The target is a bacterial protein of the DUF3010 family, possibly a single domain of it, and the binder is a nanobody. The site combines a strand and its neighboring loops with nearby helix residues and both ends of the target chain. All structures and outcomes here are model predictions, untested by experiment.

Target sequence: MIVCGMEMAASESRLVLLSGNKSDFHHLDVKPRKIKIADDENAEEVRAFRDSLFAFLRAKNVDMVAIKKRGKKGEYAGGPIGFKLEAIAQLYEECPVSLIAAQTITVNINRHAPEIPDTLLKYQYAAFQTAFTVLP

Starting nanobody: QVQLQESGGGLVQAGGSLRLSCVASGRIPSDARMVWFRQAPGKERKFVAAIRGGRTIYAESVKGRFTISRDNAKNTVHLQMNSLKPEDTAVYYCHSISDRDADQYWGKGTQVTVSS

The two are predicted to dock like this:
Amino acid sequence: MIVCGMEMAASESRLVLLSGNKSDFHHLDVKPRKIKIADDENAEEVRAFRDSLFAFLRAKNVDMVAIKKRGKKGEYAGGPIGFKLEAIAQLYEECPVSLIAAQTITVNINRHAPEIPDTLLKYQYAAFQTAFTVLP
Amino acid sequence: QVQLQESGGGLVQAGGSLRLSCVASGRIPSDARMVWFRQAPGKERKFVAAIRGGRTIYAESVKGRFTISRDNAKNTVHLQMNSLKPEDTAVYYCHSISDRDADQYWGKGTQVTVSS
């Protein structure tokens, strides 16, 4: 099973692919590691982001998408653009797309304490933790 | 505590039909996502169909042939499989995920074999 974890931050979707299960997982170190939206107020650029993201998910044979759910109060890093990217990802129809609460991710990571693959960049850590949380 | 049990697998000729059932032995929220996956011999487990809140999605390879449905009163999810092909041969797994607990529930699987 291939899981794609996502964190929507600033104007980008940060991506991690994991295969396997929580006891025996592998990071699939593939490009791109993130997909940016050039201008979220331009319909052509919104469609370009969608097309790039959906092409990535298809090409990598993703079986499940897990998105770190954004808080709606307090600090809004990335602000409203992240919610637009989240909504676009939720339009993907070729596998389940789930929003995973931040506390759910934290509890799961504390319980299992997975080693962070050395192939990850620091900005991918939240996406990694999100993908790991939904592995079988 | 949720436990999932699949049934309804078996041997069928190509072009035939089967109906799979997944019964939950615990309380599943009405808005929980229920999913069918399948694993062909020597392959990775792959998405087949999902249902949440009356809305359904399907893998492209099964659209128009498979129908997922849910009976909340019986805590049961069904997969109606029509026009079966040999490439549908796999172990079919039922899956549930809840956002609240981060816990996933997997059934033990039921074998479907489609002969030419």

Numbering is sequential along each chain, with no antibody scheme. Initially, the binder's framework meets target Met1, Asp63 and Pro136, while CDR1 and CDR2 gather around target Pro96 and CDR3 reaches target Thr104 and Val134. Each step modifies the baseline, the best design so far.

## Step 1: I57T

With I57T in CDR2, predicted affinity falls sharply. Binder Ile57 packs against target Cys95 and Pro96; with the smaller, polar threonine, the model cannot place the binder reliably. The patch may need a nonpolar partner.

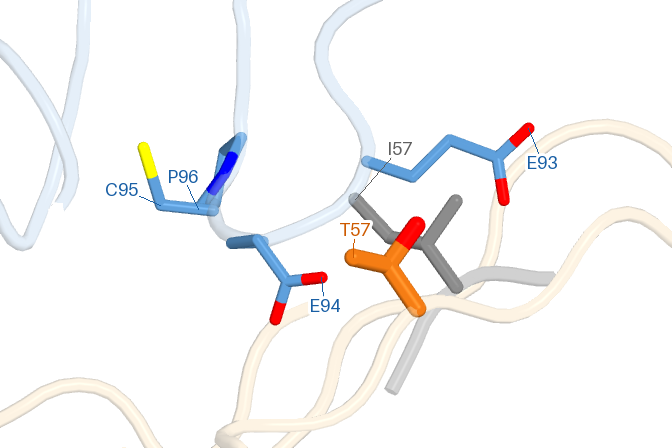
I57T beside target Glu93 to Pro96, with the old side chain gray, the new one orange and target residues blue. Each close-up shows one of several predicted models, with close polar atoms joined by dashes; the text follows the consensus of the predictions, so the two can differ.

## Step 2: D99Q + Q104W

This CDR3 pair is computed to be strongly unfavorable. Binder Asp99 only grazes target Leu99, but binder Gln104 hydrogen-bonds to the backbone of target Val134 and Leu135. No dependable complex emerges. Losing the glutamine amide is a plausible cause, though neither swap is isolated.

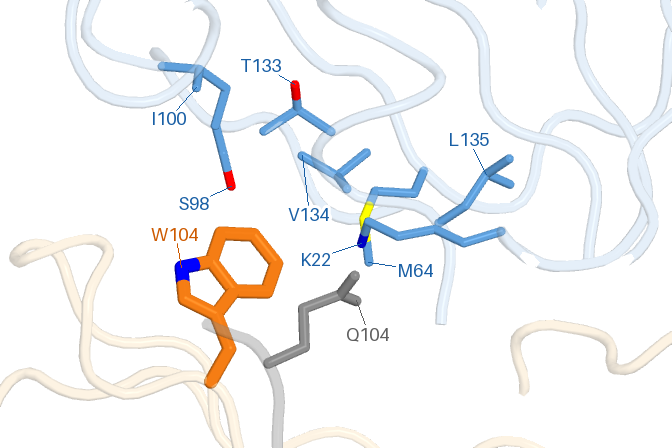
Q104W near target Thr133, Val134 and Leu135.

## Step 3: I57Y

I57Y comes out far behind in the prediction, leaving the binding arrangement uncertain. Tyrosine's large ring may fit poorly where isoleucine meets target Cys95 and Pro96.

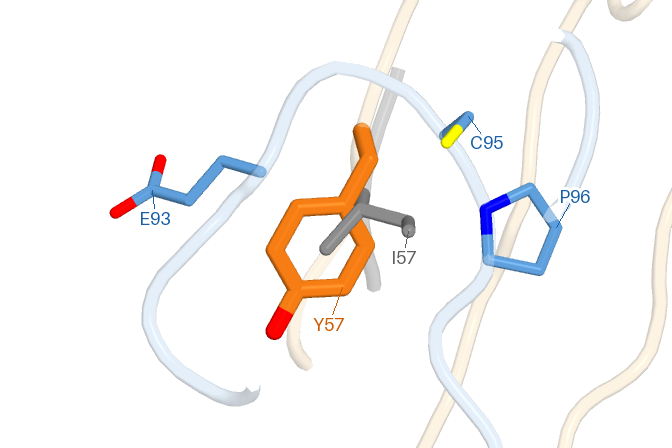
I57Y beside target Glu93, Cys95 and Pro96.

## Step 4: R33W

Predicted affinity rises with R33W in CDR1, which becomes the baseline. Like arginine, tryptophan rests on target Pro96 and hydrogen-bonds to the target's Val97 backbone. A bond to target Ser98 disappears, while binder Ile57 gains contact with target Glu94. Aromatic faces stack well on proline, which probably explains the gain.

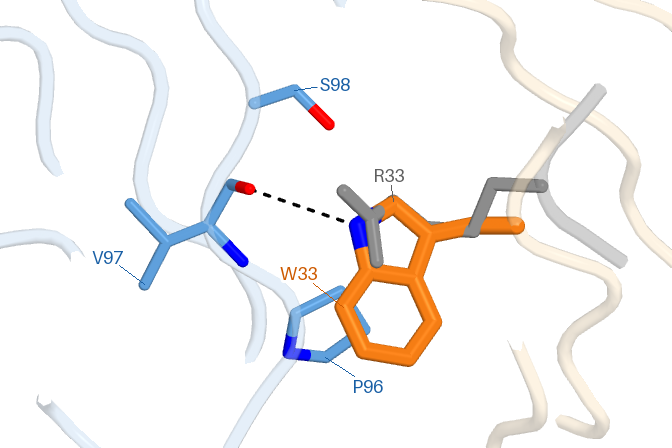
R33W with target Pro96, Val97 and Ser98.

## Step 5: I57T

On the new baseline, I57T makes the design less likely to bind, by the model. Threonine keeps isoleucine's contacts with target Glu93, Glu94 and Cys95 and adds a hydrogen bond to the Glu93 backbone. That bond apparently does not repay the lost nonpolar surface.

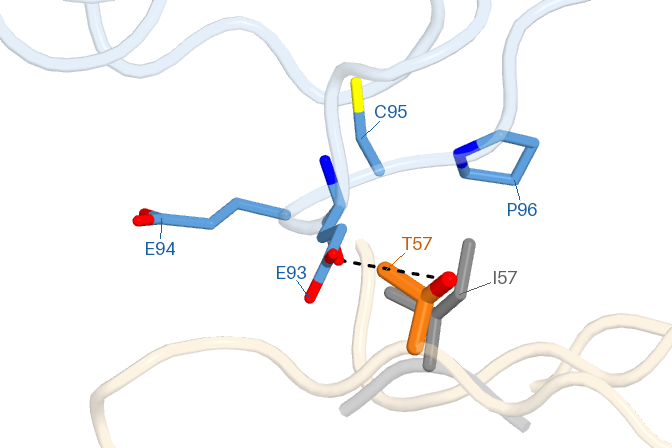
I57T with target Glu93 to Pro96.

## Step 6: W33M

W33M brings a large decrease in predicted affinity. Tryptophan covers target Pro96 and bonds to the Val97 backbone, whereas methionine yields no trustworthy placement. It has neither a ring nor a side-chain hydrogen-bond donor, suggesting that hydrophobicity alone is insufficient.

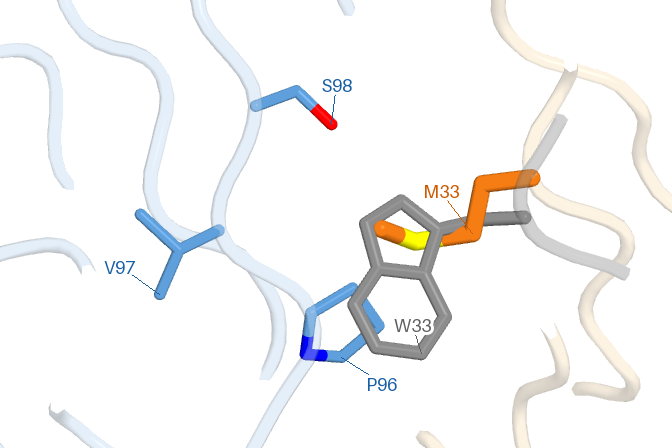
W33M with target Pro96, Val97 and Ser98.

## Step 7: I97F

I97F in CDR3 is computed to be favorable and is kept. Isoleucine touches target Ser98 and Val134; phenylalanine spans target Ile100 and Val134, plausibly filling that hydrophobic space better. Among other shifts, binder Trp33 trades its bond to target Val97 for one to Ser98, and binder Ile57 moves from target Glu94 to Pro96.

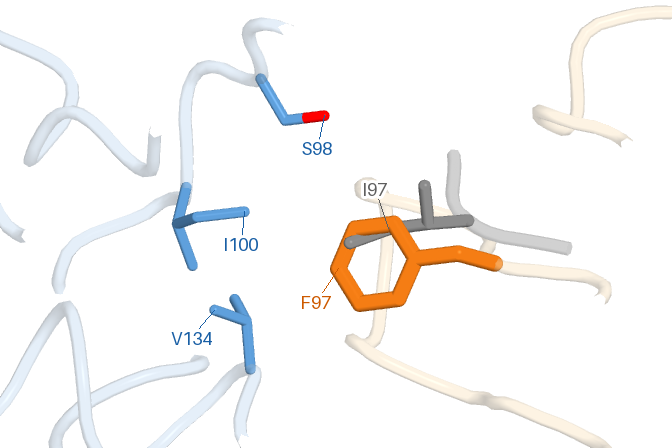
I97F with target Ser98, Ile100 and Val134.

## Step 8: S98D + D99E + R100A

These three CDR3 swaps come out ahead in the prediction and join the baseline. Binder position 98 makes no lasting contact either way. The longer Glu99 still lies against target Ser98 and adds hydrogen bonds to it and to the target's Leu99 backbone. Binder Ala100 only brushes target Thr104, where Arg100 bonded through its backbone. Glutamate's reach may help, but credit belongs to the set.

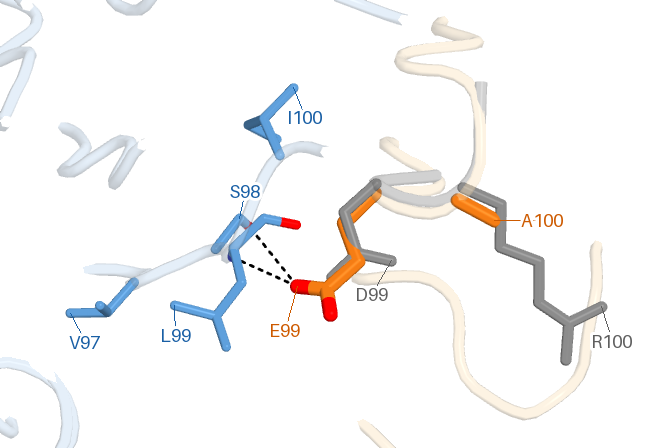
D99E and R100A near target Val97 to Ile100.

## Step 9: D101T

Predicted affinity holds steady with D101T in CDR3, so the baseline stands. Both side chains merely skim target Thr104, and the charge seems dispensable. Binder Glu99 gains packing on target Leu99 without evident benefit.

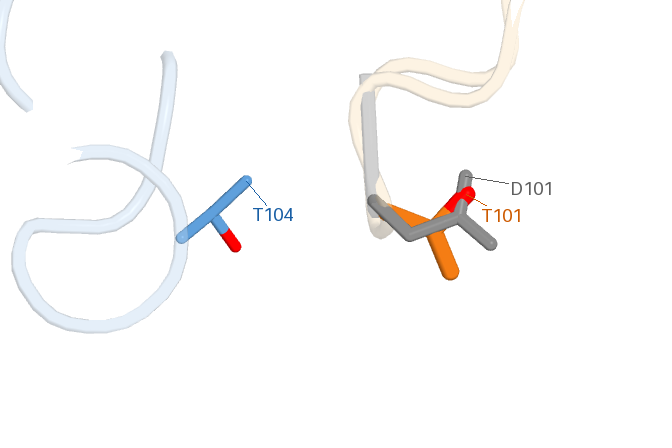
D101T near target Thr104.

## Step 10: W33Y + A100G + D101T

This combination comes out level in the prediction and is not adopted. Binder Tyr33 stays on target Pro96 but lacks tryptophan's bond to Ser98. Binder Gly100 bonds through its backbone to target Thr104, while position 101 remains peripheral. Another aromatic ring appears workable at 33, although the accompanying swaps could mask a cost.

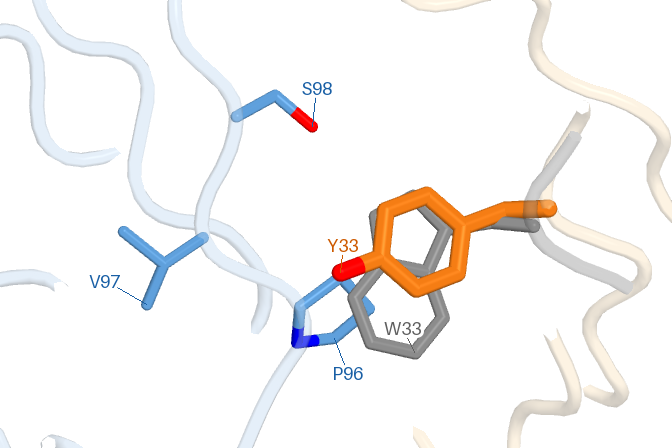
W33Y with target Pro96, Val97 and Ser98.

## Step 11: V35F

V35F in CDR1 is computed to be highly unfavorable. Valine lightly touches target Pro96, and phenylalanine presses on both Pro96 and Met64. However, binder Trp33 and Glu99 lose their bonds to target Ser98 and Leu99 respectively, and binder Phe47 leaves target Glu94. The added bulk seems to displace its neighbors.

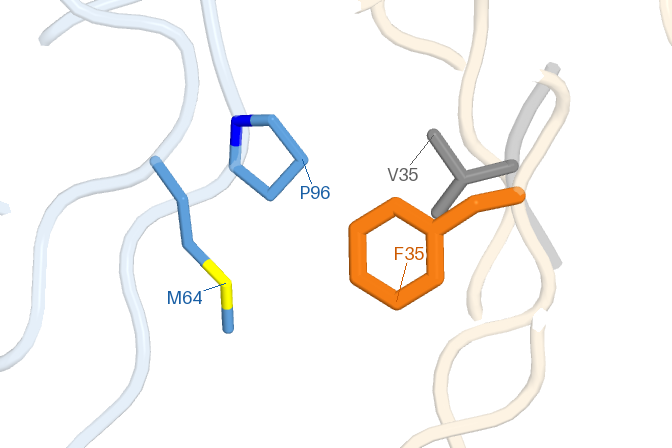
V35F with target Met64 and Pro96.

## Step 12: Y58L + A102T + Q104L

Predicted affinity falls steeply with these swaps, and the model settles on no clear complex. In the baseline, CDR2's Tyr58 grazes target Glu93 and Glu94, and CDR3's Ala102 grazes target Thr104 and Thr133. Suspicion falls on Q104L, since leucine cannot make glutamine's bonds to the target's Val134 and Leu135 backbone, but any of the three could contribute.

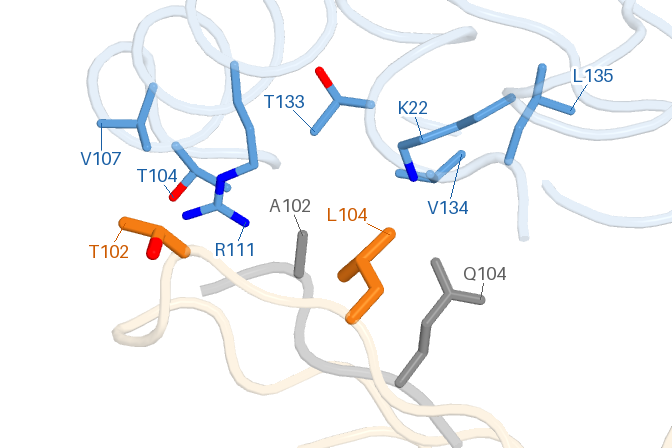
Q104L and A102T near target Thr104, Thr133, Val134 and Leu135.

## Step 13: E99Y

By the model, E99Y leaves the nanobody much less likely to bind. Tyrosine retains the bond to target Ser98 and adds contacts with target Ile100 and Thr104, but loses the bond to the Leu99 backbone. Binder Phe97 meanwhile loses target Ile100, and binder Trp33 its bond to target Ser98. The new ring may crowd out better interactions.

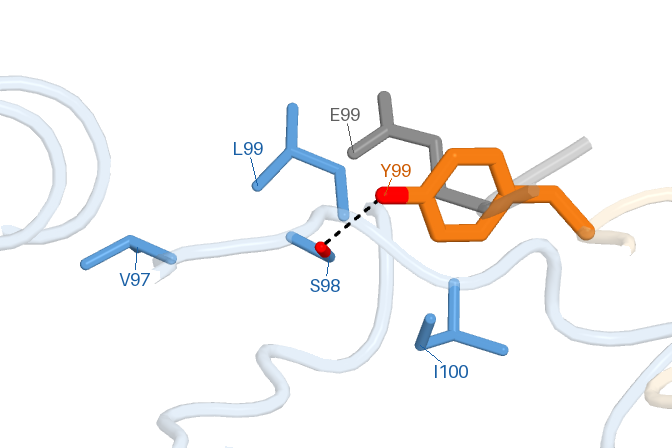
E99Y with target Val97 to Ile100.

## Step 14: I57V + Q104L

The pair lands far behind in the prediction, with no convincing docked arrangement. Valine shortens the binder side chain lying on target Glu93, Cys95 and Pro96, while leucine again removes the amide that bonds to target Val134 and Leu135. Either could be responsible.

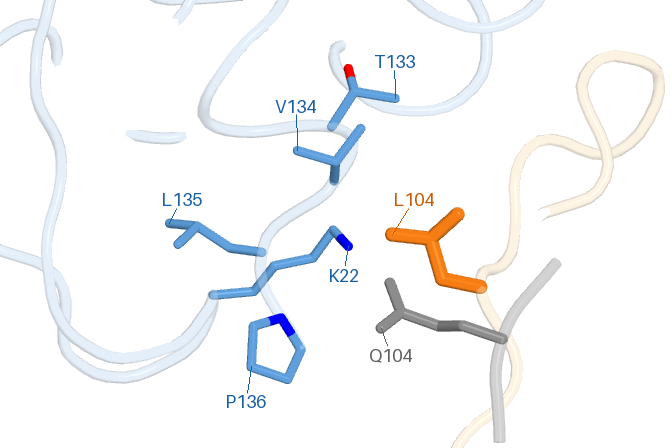
Q104L near target Thr133 to Pro136.

## Step 15: R55L + D101K

Predicted affinity increases, and both swaps are carried forward. CDR2's Arg55 skims target Gln90, Tyr92 and Glu93, whereas leucine has no persistent partner. Binder Lys101, like aspartate, scarcely meets target Thr104. These contacts do not explain the gain.

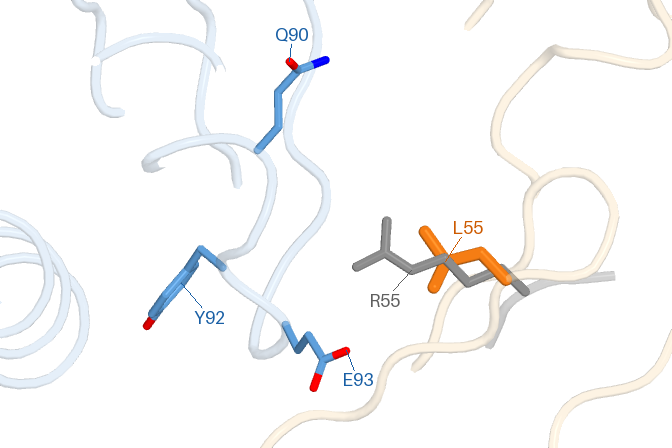
R55L near target Gln90, Tyr92 and Glu93.

## Step 16: E99D + K101R

These conservative swaps leave predicted affinity about unchanged and are set aside. The shorter binder Asp99 keeps its packing and bond to target Ser98 but misses the Leu99 backbone, so that second bond looks optional. Binder Arg101 stays as marginal to target Thr104 as lysine.

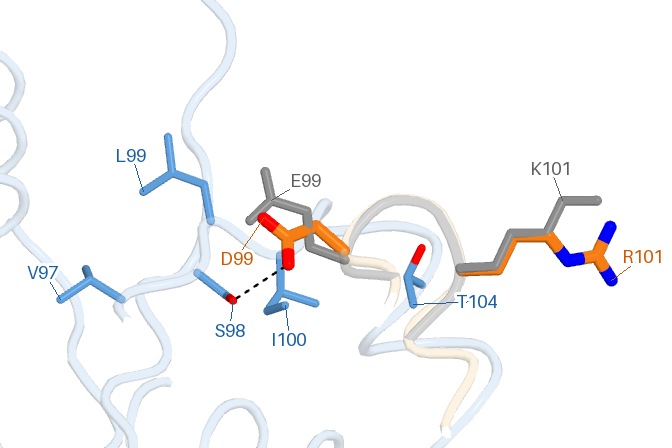
E99D and K101R near target Ser98, Leu99 and Thr104.

## Step 17: I57V + E99T

The pair is computed to be neutral, and the baseline stays. Binder Val57 preserves the packing on target Glu93, Cys95 and Pro96. Binder Thr99 gives up glutamate's hydrogen bonds and rests on target Ser98 and Ile100. Valine's tolerance here points toward Q104L as the problem in step 14.

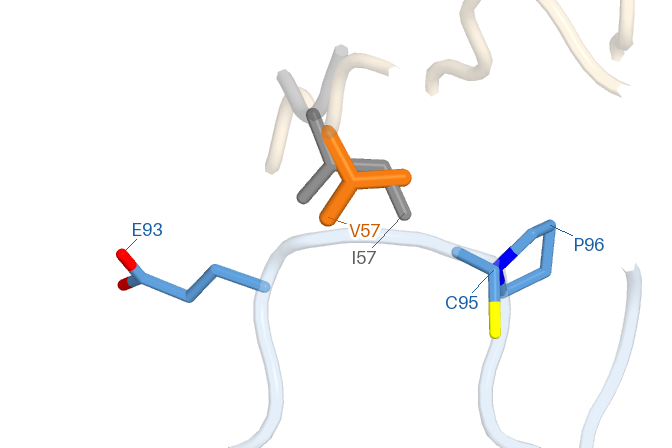
I57V with target Glu93, Cys95 and Pro96.

## Step 18: I57L

I57L ties with the baseline in the prediction and is not kept. Leucine still meets target Glu93 and Cys95 but loses Pro96. Modest aliphatic character seems to matter more here than exact shape.

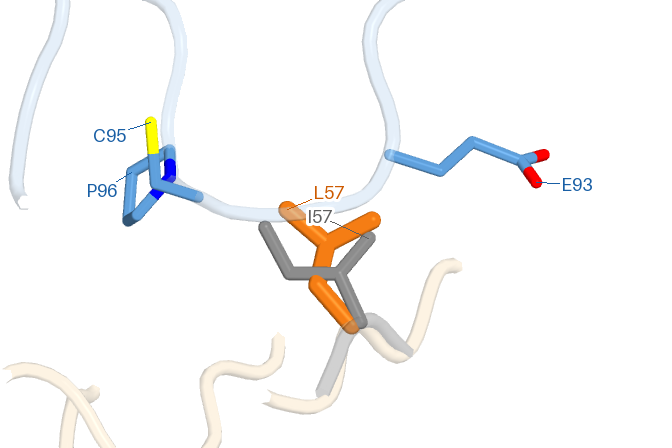
I57L with target Glu93, Cys95 and Pro96.

## What the target wants

The best design comes from step 15 and carries R33W + R55L + I97F + S98D + D99E + R100A + D101K. It finishes far ahead of the start in the prediction, with a confidently modelled interface.

Final nanobody: QVQLQESGGGLVQAGGSLRLSCVASGRIPSDAWMVWFRQAPGKERKFVAAIRGGLTIYAESVKGRFTISRDNAKNTVHLQMNSLKPEDTAVYYCHSFDEAKADQYWGKGTQVTVSS

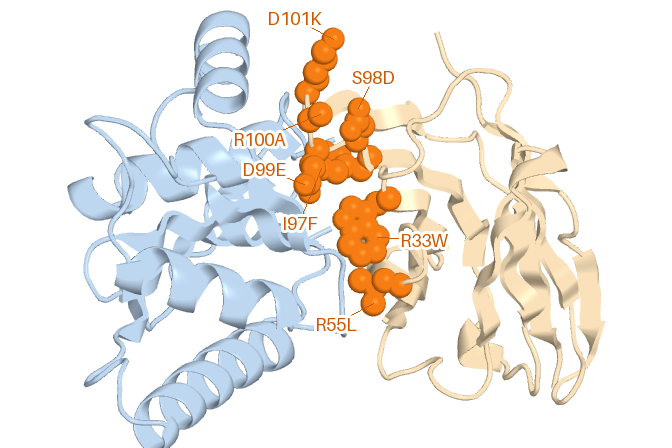
The final complex, with the target pale blue, the binder pale orange and side chains that differ from the start as orange spheres.

The predictions favor an aromatic ring at binder position 33 against target Pro96, flanked by the small Val35 and an aliphatic residue at 57. In CDR3, they favor Phe97 across target Ile100 and Val134, a modest polar side chain at 99 beside target Ser98, and Gln104 bonding to the target's C-terminal backbone, although that glutamine is never swapped alone. Binder positions 100 and 101 appear more permissive.

The framework contacts are retained but untested: binder Phe37, Glu44, Arg45 and Trp106 surround target Met1, Lys46 forms a salt bridge with target Asp63, and Phe47 covers target Cys95 and Pro96.

The predictions argue against methionine at binder position 33, threonine or tyrosine at 57, and bulky rings at 35 or 99, where added contacts come at the expense of existing ones.